The site on this VCBS domain-containing protein from Chromobacterium posed a mixed chemical problem. Threonine-rich strands and neighboring loops placed hydroxyls, amides and both kinds of charge beside nonpolar patches. An antibody Fv had to cover those patches while supplying partners for any polar groups it buried. All structures and binding outcomes here were computed, and none came from an assay.

Target sequence: AKDGTAHDITVVVNGVNDAATFSGNDAGAVTEDLNVSAANTLDYSGKLNVADADQGQASFDTTRVDNKTNNLGSITIDADGNWHYSVDNAKVQYLGQGDTRTEVFTVYAKDGTAHDITVVVNGVND

Starting Fv: VH: QVQLQESGPGLVAPSQSLSITCTVSGFELTNDFLNWVRQPPGKGLEWLGMILSHDLTTYNSALKSRLSISKDNSKSQVFLKMNSLHTDDTARYYCARSDNNALSYWGQGTTLTVSS VL: DIVLTQSPASLSASVGETVTITCRASGNVLGLVAWYQQKQGKSPQLLVYYASNLADGVPSRFSGSGSGTQYSLKINSLQPDDFGSYYCQHDITDLQTFGGGTKLEIK

Folding the sequences together gives this model.
Amino acid sequence: AKDGTAHDITVVVNGVNDAATFSGNDAGAVTEDLNVSAANTLDYSGKLNVADADQGQASFDTTRVDNKTNNLGSITIDADGNWHYSVDNAKVQYLGQGDTRTEVFTVYAKDGTAHDITVVVNGVND
Amino acid sequence: QVQLQESGPGLVAPSQSLSITCTVSGFELTNDFLNWVRQPPGKGLEWLGMILSHDLTTYNSALKSRLSISKDNSKSQVFLKMNSLHTDDTARYYCARSDNNALSYWGQGTTLTVSS
Amino acid sequence: DIVLTQSPASLSASVGETVTITCRASGNVLGLVAWYQQKQGKSPQLLVYYASNLADGVPSRFSGSGSGTQYSLKINSLQPDDFGSYYCQHDITDLQTFGGGTKLEIK
């Protein structure tokens, strides 16, 4: 029958595999020499929210962070979507006032759906 | 396959404005970095600018006052606009996509001639 | 702005020879240098990124090296298909520039 699948192509076992959807904070900024940690890093924390249409309880894969750009810093993300960017302040001292460097990371929900986090590093004059 | 194709007016008079379109396929434009580069006849490559994540843009310092880059994700297009054209703006104009901050994919380029 | 100075501006060499092209940056670019080849009438093509990583499909006779402000592209055992122009580029900031180029002519 051609069609009894009306919408049922198979359900669905999650057939909607509706890809996870994201909200919250996916961008940040740090500034050279500002708010430098005791370990001499520039740090930014944000939170990205994820939802899965089937259960509403999607979470992040904490083991997958890919660099979309050649990043000087790094990011971590926990299962709840709290993410943290860090870069060594010494590595970004070359930036002058008005100069920027944009660093992009890809994070993943547990279903494999990707989302990018962008951090801008701002320079200063010394 | 990733493809980029430039299209533009070909010939434009001095003091007018230029609009060149880069149409892309094989990837989603929303979060990718797209660059514009030009090459005057017989000369080297000159980076013009790029559009980054969250529609941030950066431009060649010497040309910034005349340049604008924008995109339309639903049409898979990136636009370069340049005002106040001079004959020195005669060049082949390329769009290129960055991967790992290197320009891994280039269009074939489109030639602009600025002449009376 | 970082300025990239390539040398030589042009050179001629025979098939089978080895040549080196240099790129000097006006400030430290932390290895964030790419190299491109442009054959006459064609679009540029990426050869090397992050100073020394070969792009997919690039023959191993090409190699990049360098650190700080000094970078080089070396072409071993030149082939006829290697003539054309070569450009370096940095990506240390969101304002990027190319070197002035090196034209390689095969004798």
């Amino acid at each position: 029958a051609k069609d009894g699948t009306a919408h049922d192509i198979t359900v669905v076992v999650n057939g909607v595999n509706d890809a996870a959807t994201f909200s919250g904070n996916d961008a940040g900024a740090v500034t050279e020499d500002l708010n430098v940690s005791a370990a001499n890093t520039l740090d930014y924390s944000g939170k990205l929210n994820v939802a899965d249409a089937d259960q509403g309880q999607a979470s992040f894969d904490t083991t997958r962070v890919d660099n979309k750009t050649n990043n000087l810093g790094s990011i971590t993300i926990d299962a709840d979507g709290n993410w943290h960017y860090s870069v060594d302040n010494a590595k970004v001292q070359y930036l002058g006032q008005g100069d920027t460097r944009t660093e992009v990371f890809t994070v993943y929900a547990k279903d494999g759906t990707a989302h990018d986090i962008t951090v801008v590093v701002n320079g200063v004059n010394d | 396959q990733v493809q980029l194709q430039e299209s533009g007016p070909g010939l434009v008079a001095p003091s007018q404005s230029l609009s060149i379109t880069c149409t892309v396929s094989g990837f989603e434009l929303t979060n990718d970095f797209l660059n514009w580069v030009r090459q005057p006849p017989g000369k080297g490559l000159e980076w013009l600018g790029m559009i980054l994540s969250h529609d941030l843009t950066t431009y060649n310092s010497a040309l910034k006052s005349r340049l604008s880059i924008s995109k339309d994700n639903s049409k898979s297009q990136v636009f370069l606009k340049m005002n106040s054209l001079h004959t020195d703006d005669t060049a082949r104009y390329y769009c290129a996509r960055s991967d790992n901050n290197a320009l891994s994919y280039w269009g074939q380029g489109t030639t602009l001639t600025v002449s009376s | 702005d970082i300025v990239l100075t390539q040398s030589p501006a042009s050179l001629s060499a025979s098939v089978g020879e080895t040549v080196t092209i240099t790129c000097r940056a006006s400030g430290n670019v932390l290895g964030l240098v790419a190299w491109y080849q442009q054959k006459q009438g064609k679009s540029p093509q990426l050869l090397v990124y992050y100073a020394s990583n070969l792009a997919d499909g690039v023959p191993s006779r090409f190699s990049g090296s360098g650190s700080g402000t000094q970078y080089s592209l070396k072409i071993n055992s030149l082939q006829p298909d290697d003539f054309g122009s070569y450009y370096c580029q940095h990506d240390i900031t969101d304002l990027q520039t190319f070197g002035g180029g090196t034209k390689l002519e095969i004798k």

HC and LC denote the antibody's heavy and light chains, each numbered sequentially. Each mutant was compared with the working design, the best one up to that point.

## LC L32D

Predicted engagement of the target intensified with LC L32D. The leucine in CDR-L1 had rested against target N70, whereas aspartate hydrogen-bonded to it and formed a salt bridge with target R101. LC Y50 also settled against N70, and LC D91 lost a backbone hydrogen bond to R101. The shorter, polar side chain plausibly suited these surroundings, although no single contact could be credited. The mutation entered the working design.

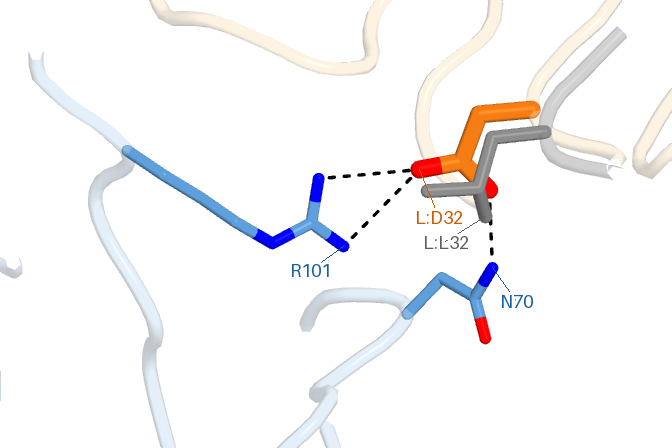
LC L32D beside target N70 and R101, with the old side chain in gray, the new one in orange and target residues in blue. In every panel, a dashed line is a polar contact in that particular model; some don't hold up in repeat predictions, and the text doesn't count them.

## LC I92F

What LC I92F did to predicted binding was strengthen it. In CDR-L3, isoleucine had packed against target Y94 and made backbone hydrogen bonds to Y94 and R101. Phenylalanine kept only the bond to R101 but lay across Y94, L95 and R101. LC N28 also reached target Y94, and LC T93 reached target D99. The broad ring probably covered this partly nonpolar patch more fully. It was carried forward alongside LC L32D.

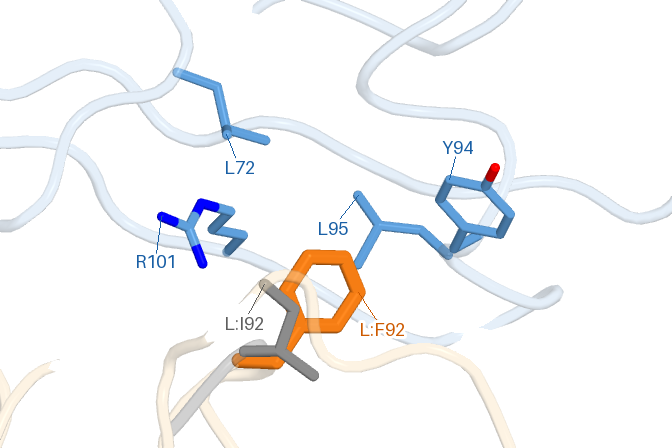
LC I92F with target L72, Y94, L95 and R101.

## HC F33S

The HC F33S mutant, built from the working design, was predicted to be by far the weaker binder. The CDR-H1 phenylalanine had bridged target T69 and V104, and with serine the complex could not be placed reliably. Losing the ring probably removed a nonpolar anchor, so phenylalanine stayed.

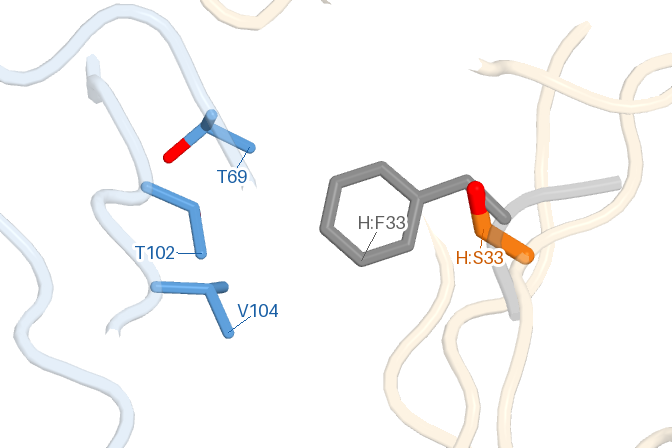
HC F33S, laid onto the working design's pose, with target T69, T102 and V104.

## HC N100S

The model suggested that HC N100S left affinity about where it was. Both asparagine and serine at this CDR-H3 position only grazed target K68, so there was apparently little to lose. Neighboring HC N101 gave up a hydrogen bond to the backbone of target N70 without evident cost. The mutation was not kept.

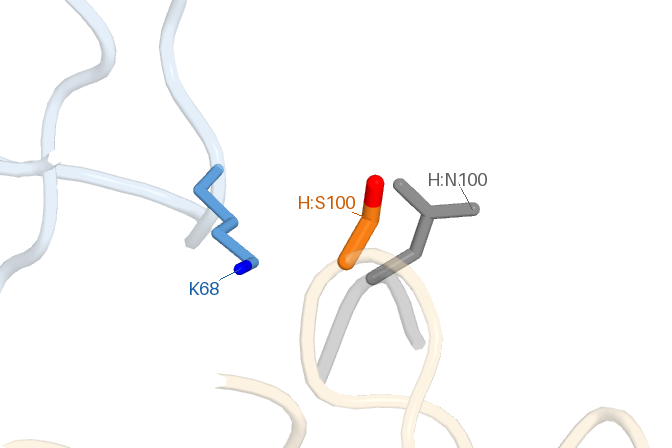
HC N100S near target K68.

## HC L56I

With HC L56I installed, the Fv was expected to be a roughly equivalent binder. Moving the branch point of this CDR-H2 side chain left it just brushing target V120, as before. HC L52 gained packing against target T102, but to no clear benefit, and leucine remained.

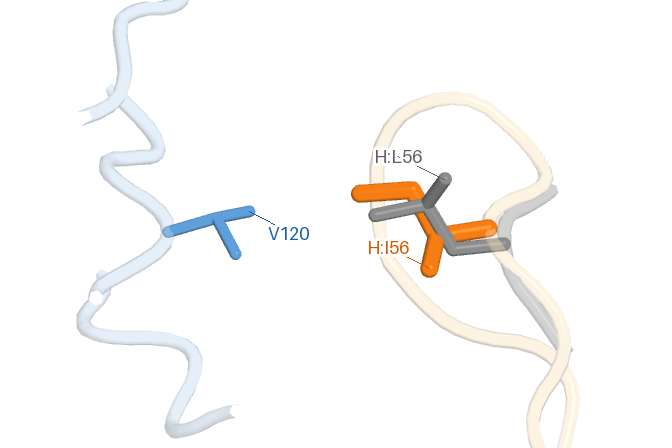
HC L56I near target V120.

## LC D94V

Modelled engagement waned with LC D94V. The CDR-L3 aspartate had lain along target T100, R101 and T102, hydrogen-bonding to both threonines and to the backbone of T102. Valine preserved the backbone pairing with T100 and packing on T100 and R101, but its side chain could not accept hydrogen bonds, which likely explained the decline. HC S53 also lost its packing against target T118. The mutant was dropped.

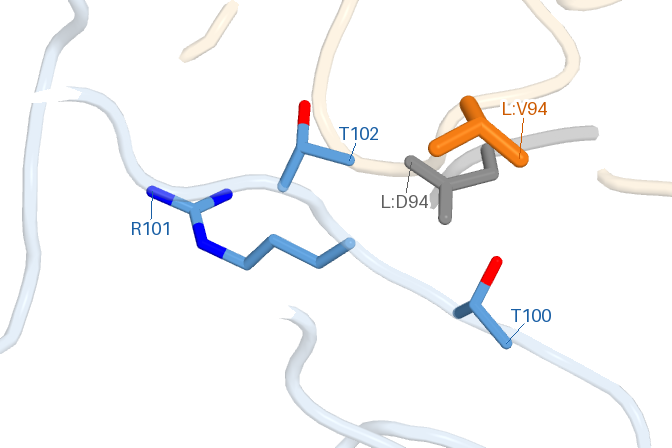
LC D94V along target T100, R101 and T102.

## HC S53T

What HC S53T did to computed binding was leave it essentially as it was. Serine in CDR-H2 had leaned on target T118, while threonine hydrogen-bonded to it, and HC L52 met target T102. A new hydrogen bond may gain little when both partners must give up water to form it. Serine was retained.

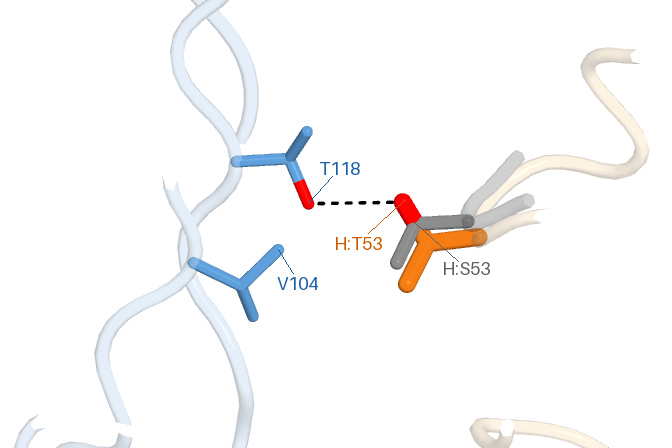
HC S53T with target V104 and T118.

## LC G31K

The LC G31K mutant was predicted to be neither clearly stronger nor weaker. Neither glycine nor lysine at this CDR-L1 position made lasting contact with the target, so the added charge apparently found no partner. Elsewhere, HC L52 gained packing on target T102, and LC Y50 lost a hydrogen bond to the backbone of target N70. The working design stood.

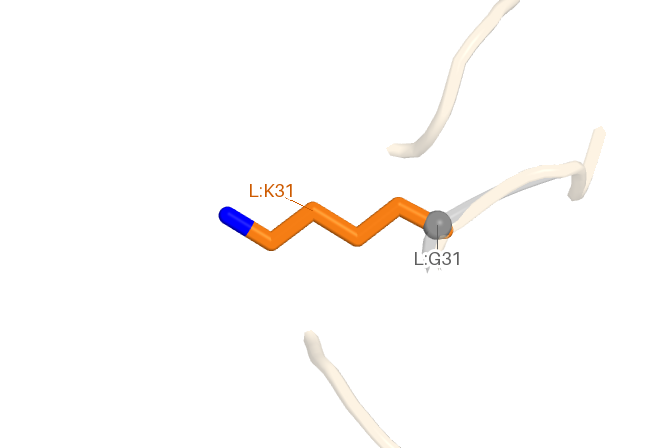
LC G31K, with no target residue close enough to be drawn.

## HC D32E

According to the model, HC D32E left affinity near its previous level. Aspartate in CDR-H1 had formed a salt bridge with target K68, which the longer glutamate scarcely reached. HC L52 again picked up target T102. Either that compensated or the bridge was worth little, as is common for ion pairs exposed to water. The mutation was set aside.

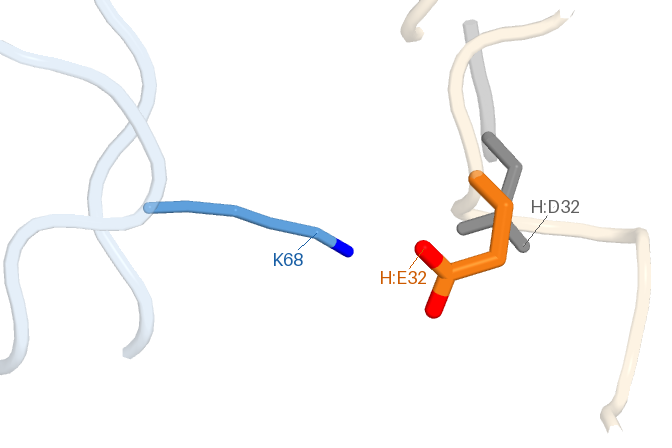
HC D32E beside target K68.

## LC Y50L

With LC Y50L in place, the Fv was modelled as a comparable binder. The CDR-L2 tyrosine had packed against target N70 and hydrogen-bonded to its backbone. Leucine offered only the packing, which seemed to suffice. With nothing gained, tyrosine stayed.

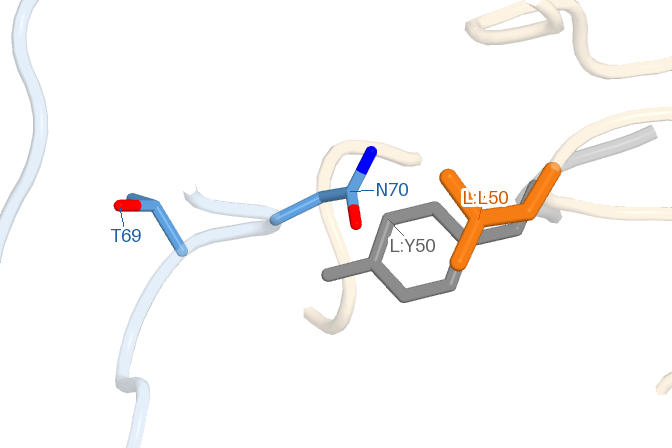
LC Y50L with target T69 and N70.

## LC L30M

Predicted engagement persisted largely unchanged with LC L30M. Leucine in CDR-L1 had touched target L72 and Y94, while the flexible methionine kept only Y94. Nonpolar cover of that tyrosine may have been enough. The mutation was not adopted.

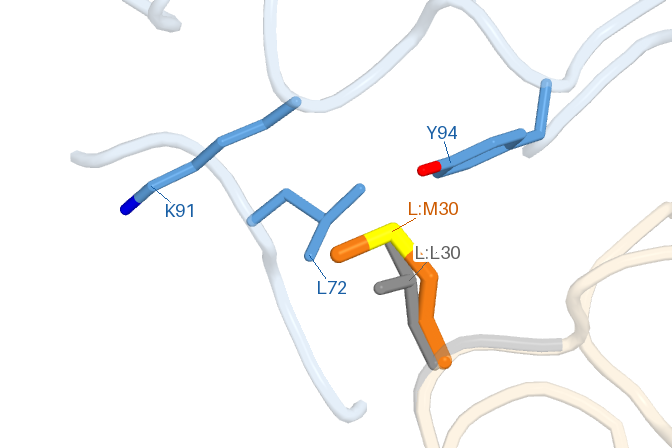
LC L30M with target L72, K91 and Y94.

## LC D94T

The effect of LC D94T on computed binding was to weaken it. Threonine preserved aspartate's packing along target T100, R101 and T102 and its hydrogen bonds with T100, but lost those with T102. Elsewhere, HC F33 reached target K68, and HC S53 traded packing on target T118 for a hydrogen bond to target D116. Since valine had also lost the T102 bonds, the position probably needed a carboxylate, with two accepting oxygens. Aspartate was kept.

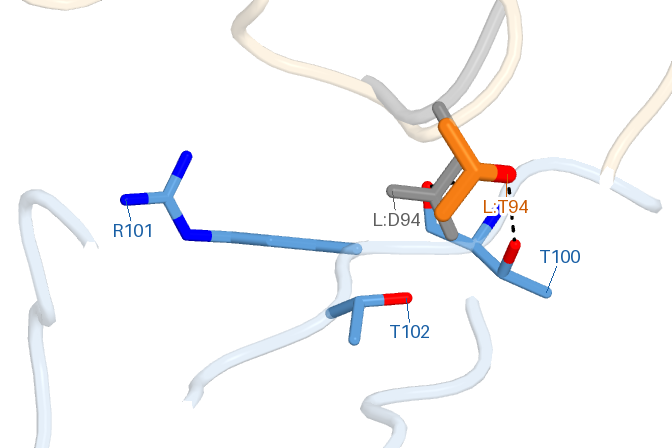
LC D94T along target T100, R101 and T102.

## LC D32V

The LC D32V mutant came out neither stronger nor weaker in predicted binding. Valine still packed against target N70 but gave up aspartate's hydrogen bond to it and the salt bridge with target R101. HC F33 gained contact with target K68, and HC S53 lost target T118. The salt bridge thus looked dispensable in this background. Both side chains are smaller than the original leucine, so size may have mattered more than charge, though the contacts did not settle this. Aspartate remained.

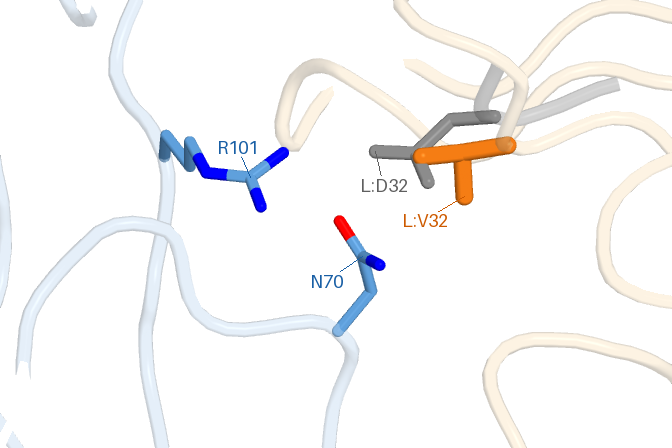
LC D32V beside target N70 and R101.

## HC N100Y

The model put affinity with HC N100Y at about its former level. Where asparagine had skimmed target K68, tyrosine packed against target N67 and K68 and paired backbones with K68. LC Y50 meanwhile lost its hydrogen bond to the backbone of target N70. Taken with the serine mutant, this suggested a tolerant position where extra contact paid little. The mutation was left out.

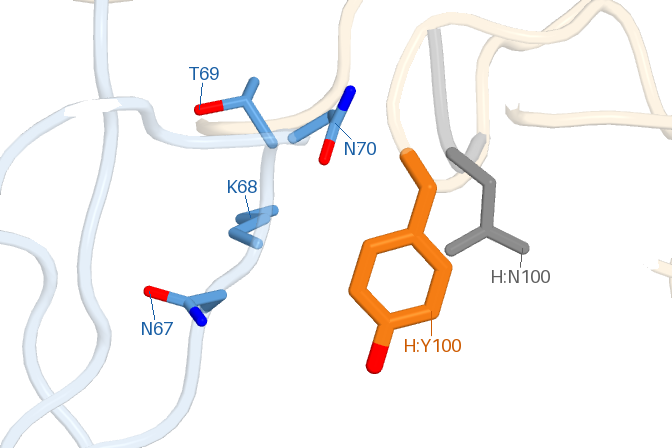
HC N100Y with target N67, K68, T69 and N70.

## HC F33N

With HC F33N installed, the Fv was predicted to be a greatly inferior binder. The ring's contacts with target T69 and V104 gave way to no dependable binding arrangement. Asparagine, like serine, is smaller and polar, which reinforced the inference that this spot needed nonpolar bulk. The mutant was discarded.

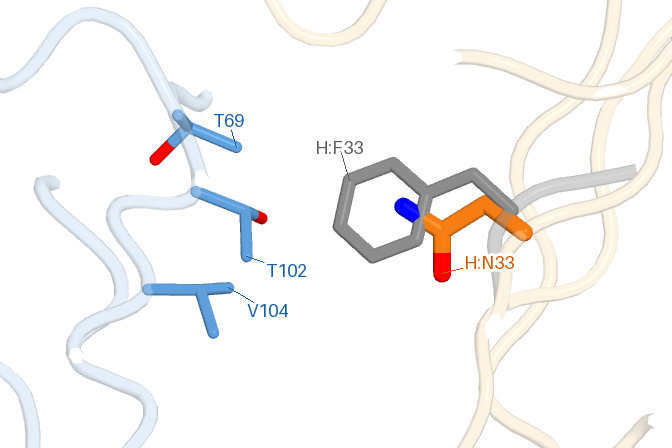
HC F33N, laid onto the working design's pose, with target T69, T102 and V104.

## What the predictions favored

The best design overall was LC L32D+I92F. It was predicted to bind far better than the starting Fv, with moderate confidence in the modelled interface.

Final Fv: VH: QVQLQESGPGLVAPSQSLSITCTVSGFELTNDFLNWVRQPPGKGLEWLGMILSHDLTTYNSALKSRLSISKDNSKSQVFLKMNSLHTDDTARYYCARSDNNALSYWGQGTTLTVSS VL: DIVLTQSPASLSASVGETVTITCRASGNVLGDVAWYQQKQGKSPQLLVYYASNLADGVPSRFSGSGSGTQYSLKINSLQPDDFGSYYCQHDFTDLQTFGGGTKLEIK

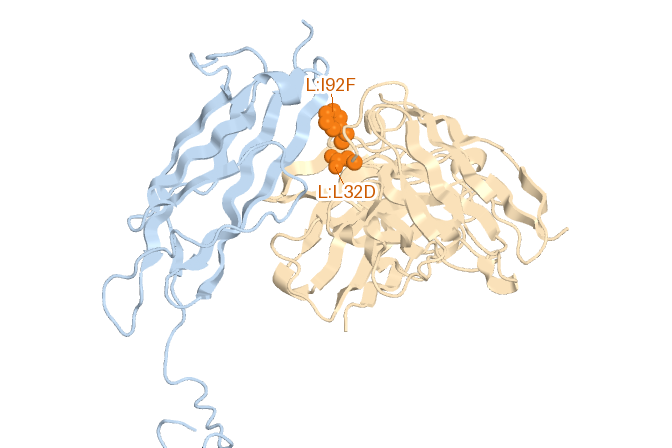
The whole final complex, with the target in pale blue, the Fv in pale orange and side chains that differ from the start as orange spheres.

The predictions favored an aromatic ring at HC 33 over target T69 and V104, and another at LC 92 across target Y94, L95 and R101. They favored aspartate at LC 94, hydrogen-bonded to target T100 and T102, and a compact residue at LC 32 beside target N70, where aspartate and valine performed alike. HC 32, 53, 56 and 100 and LC 30, 31 and 50 tolerated the mutations tried without rewarding them. The changes to avoid were small polar residues at HC 33 and, less severely, giving up the carboxylate at LC 94.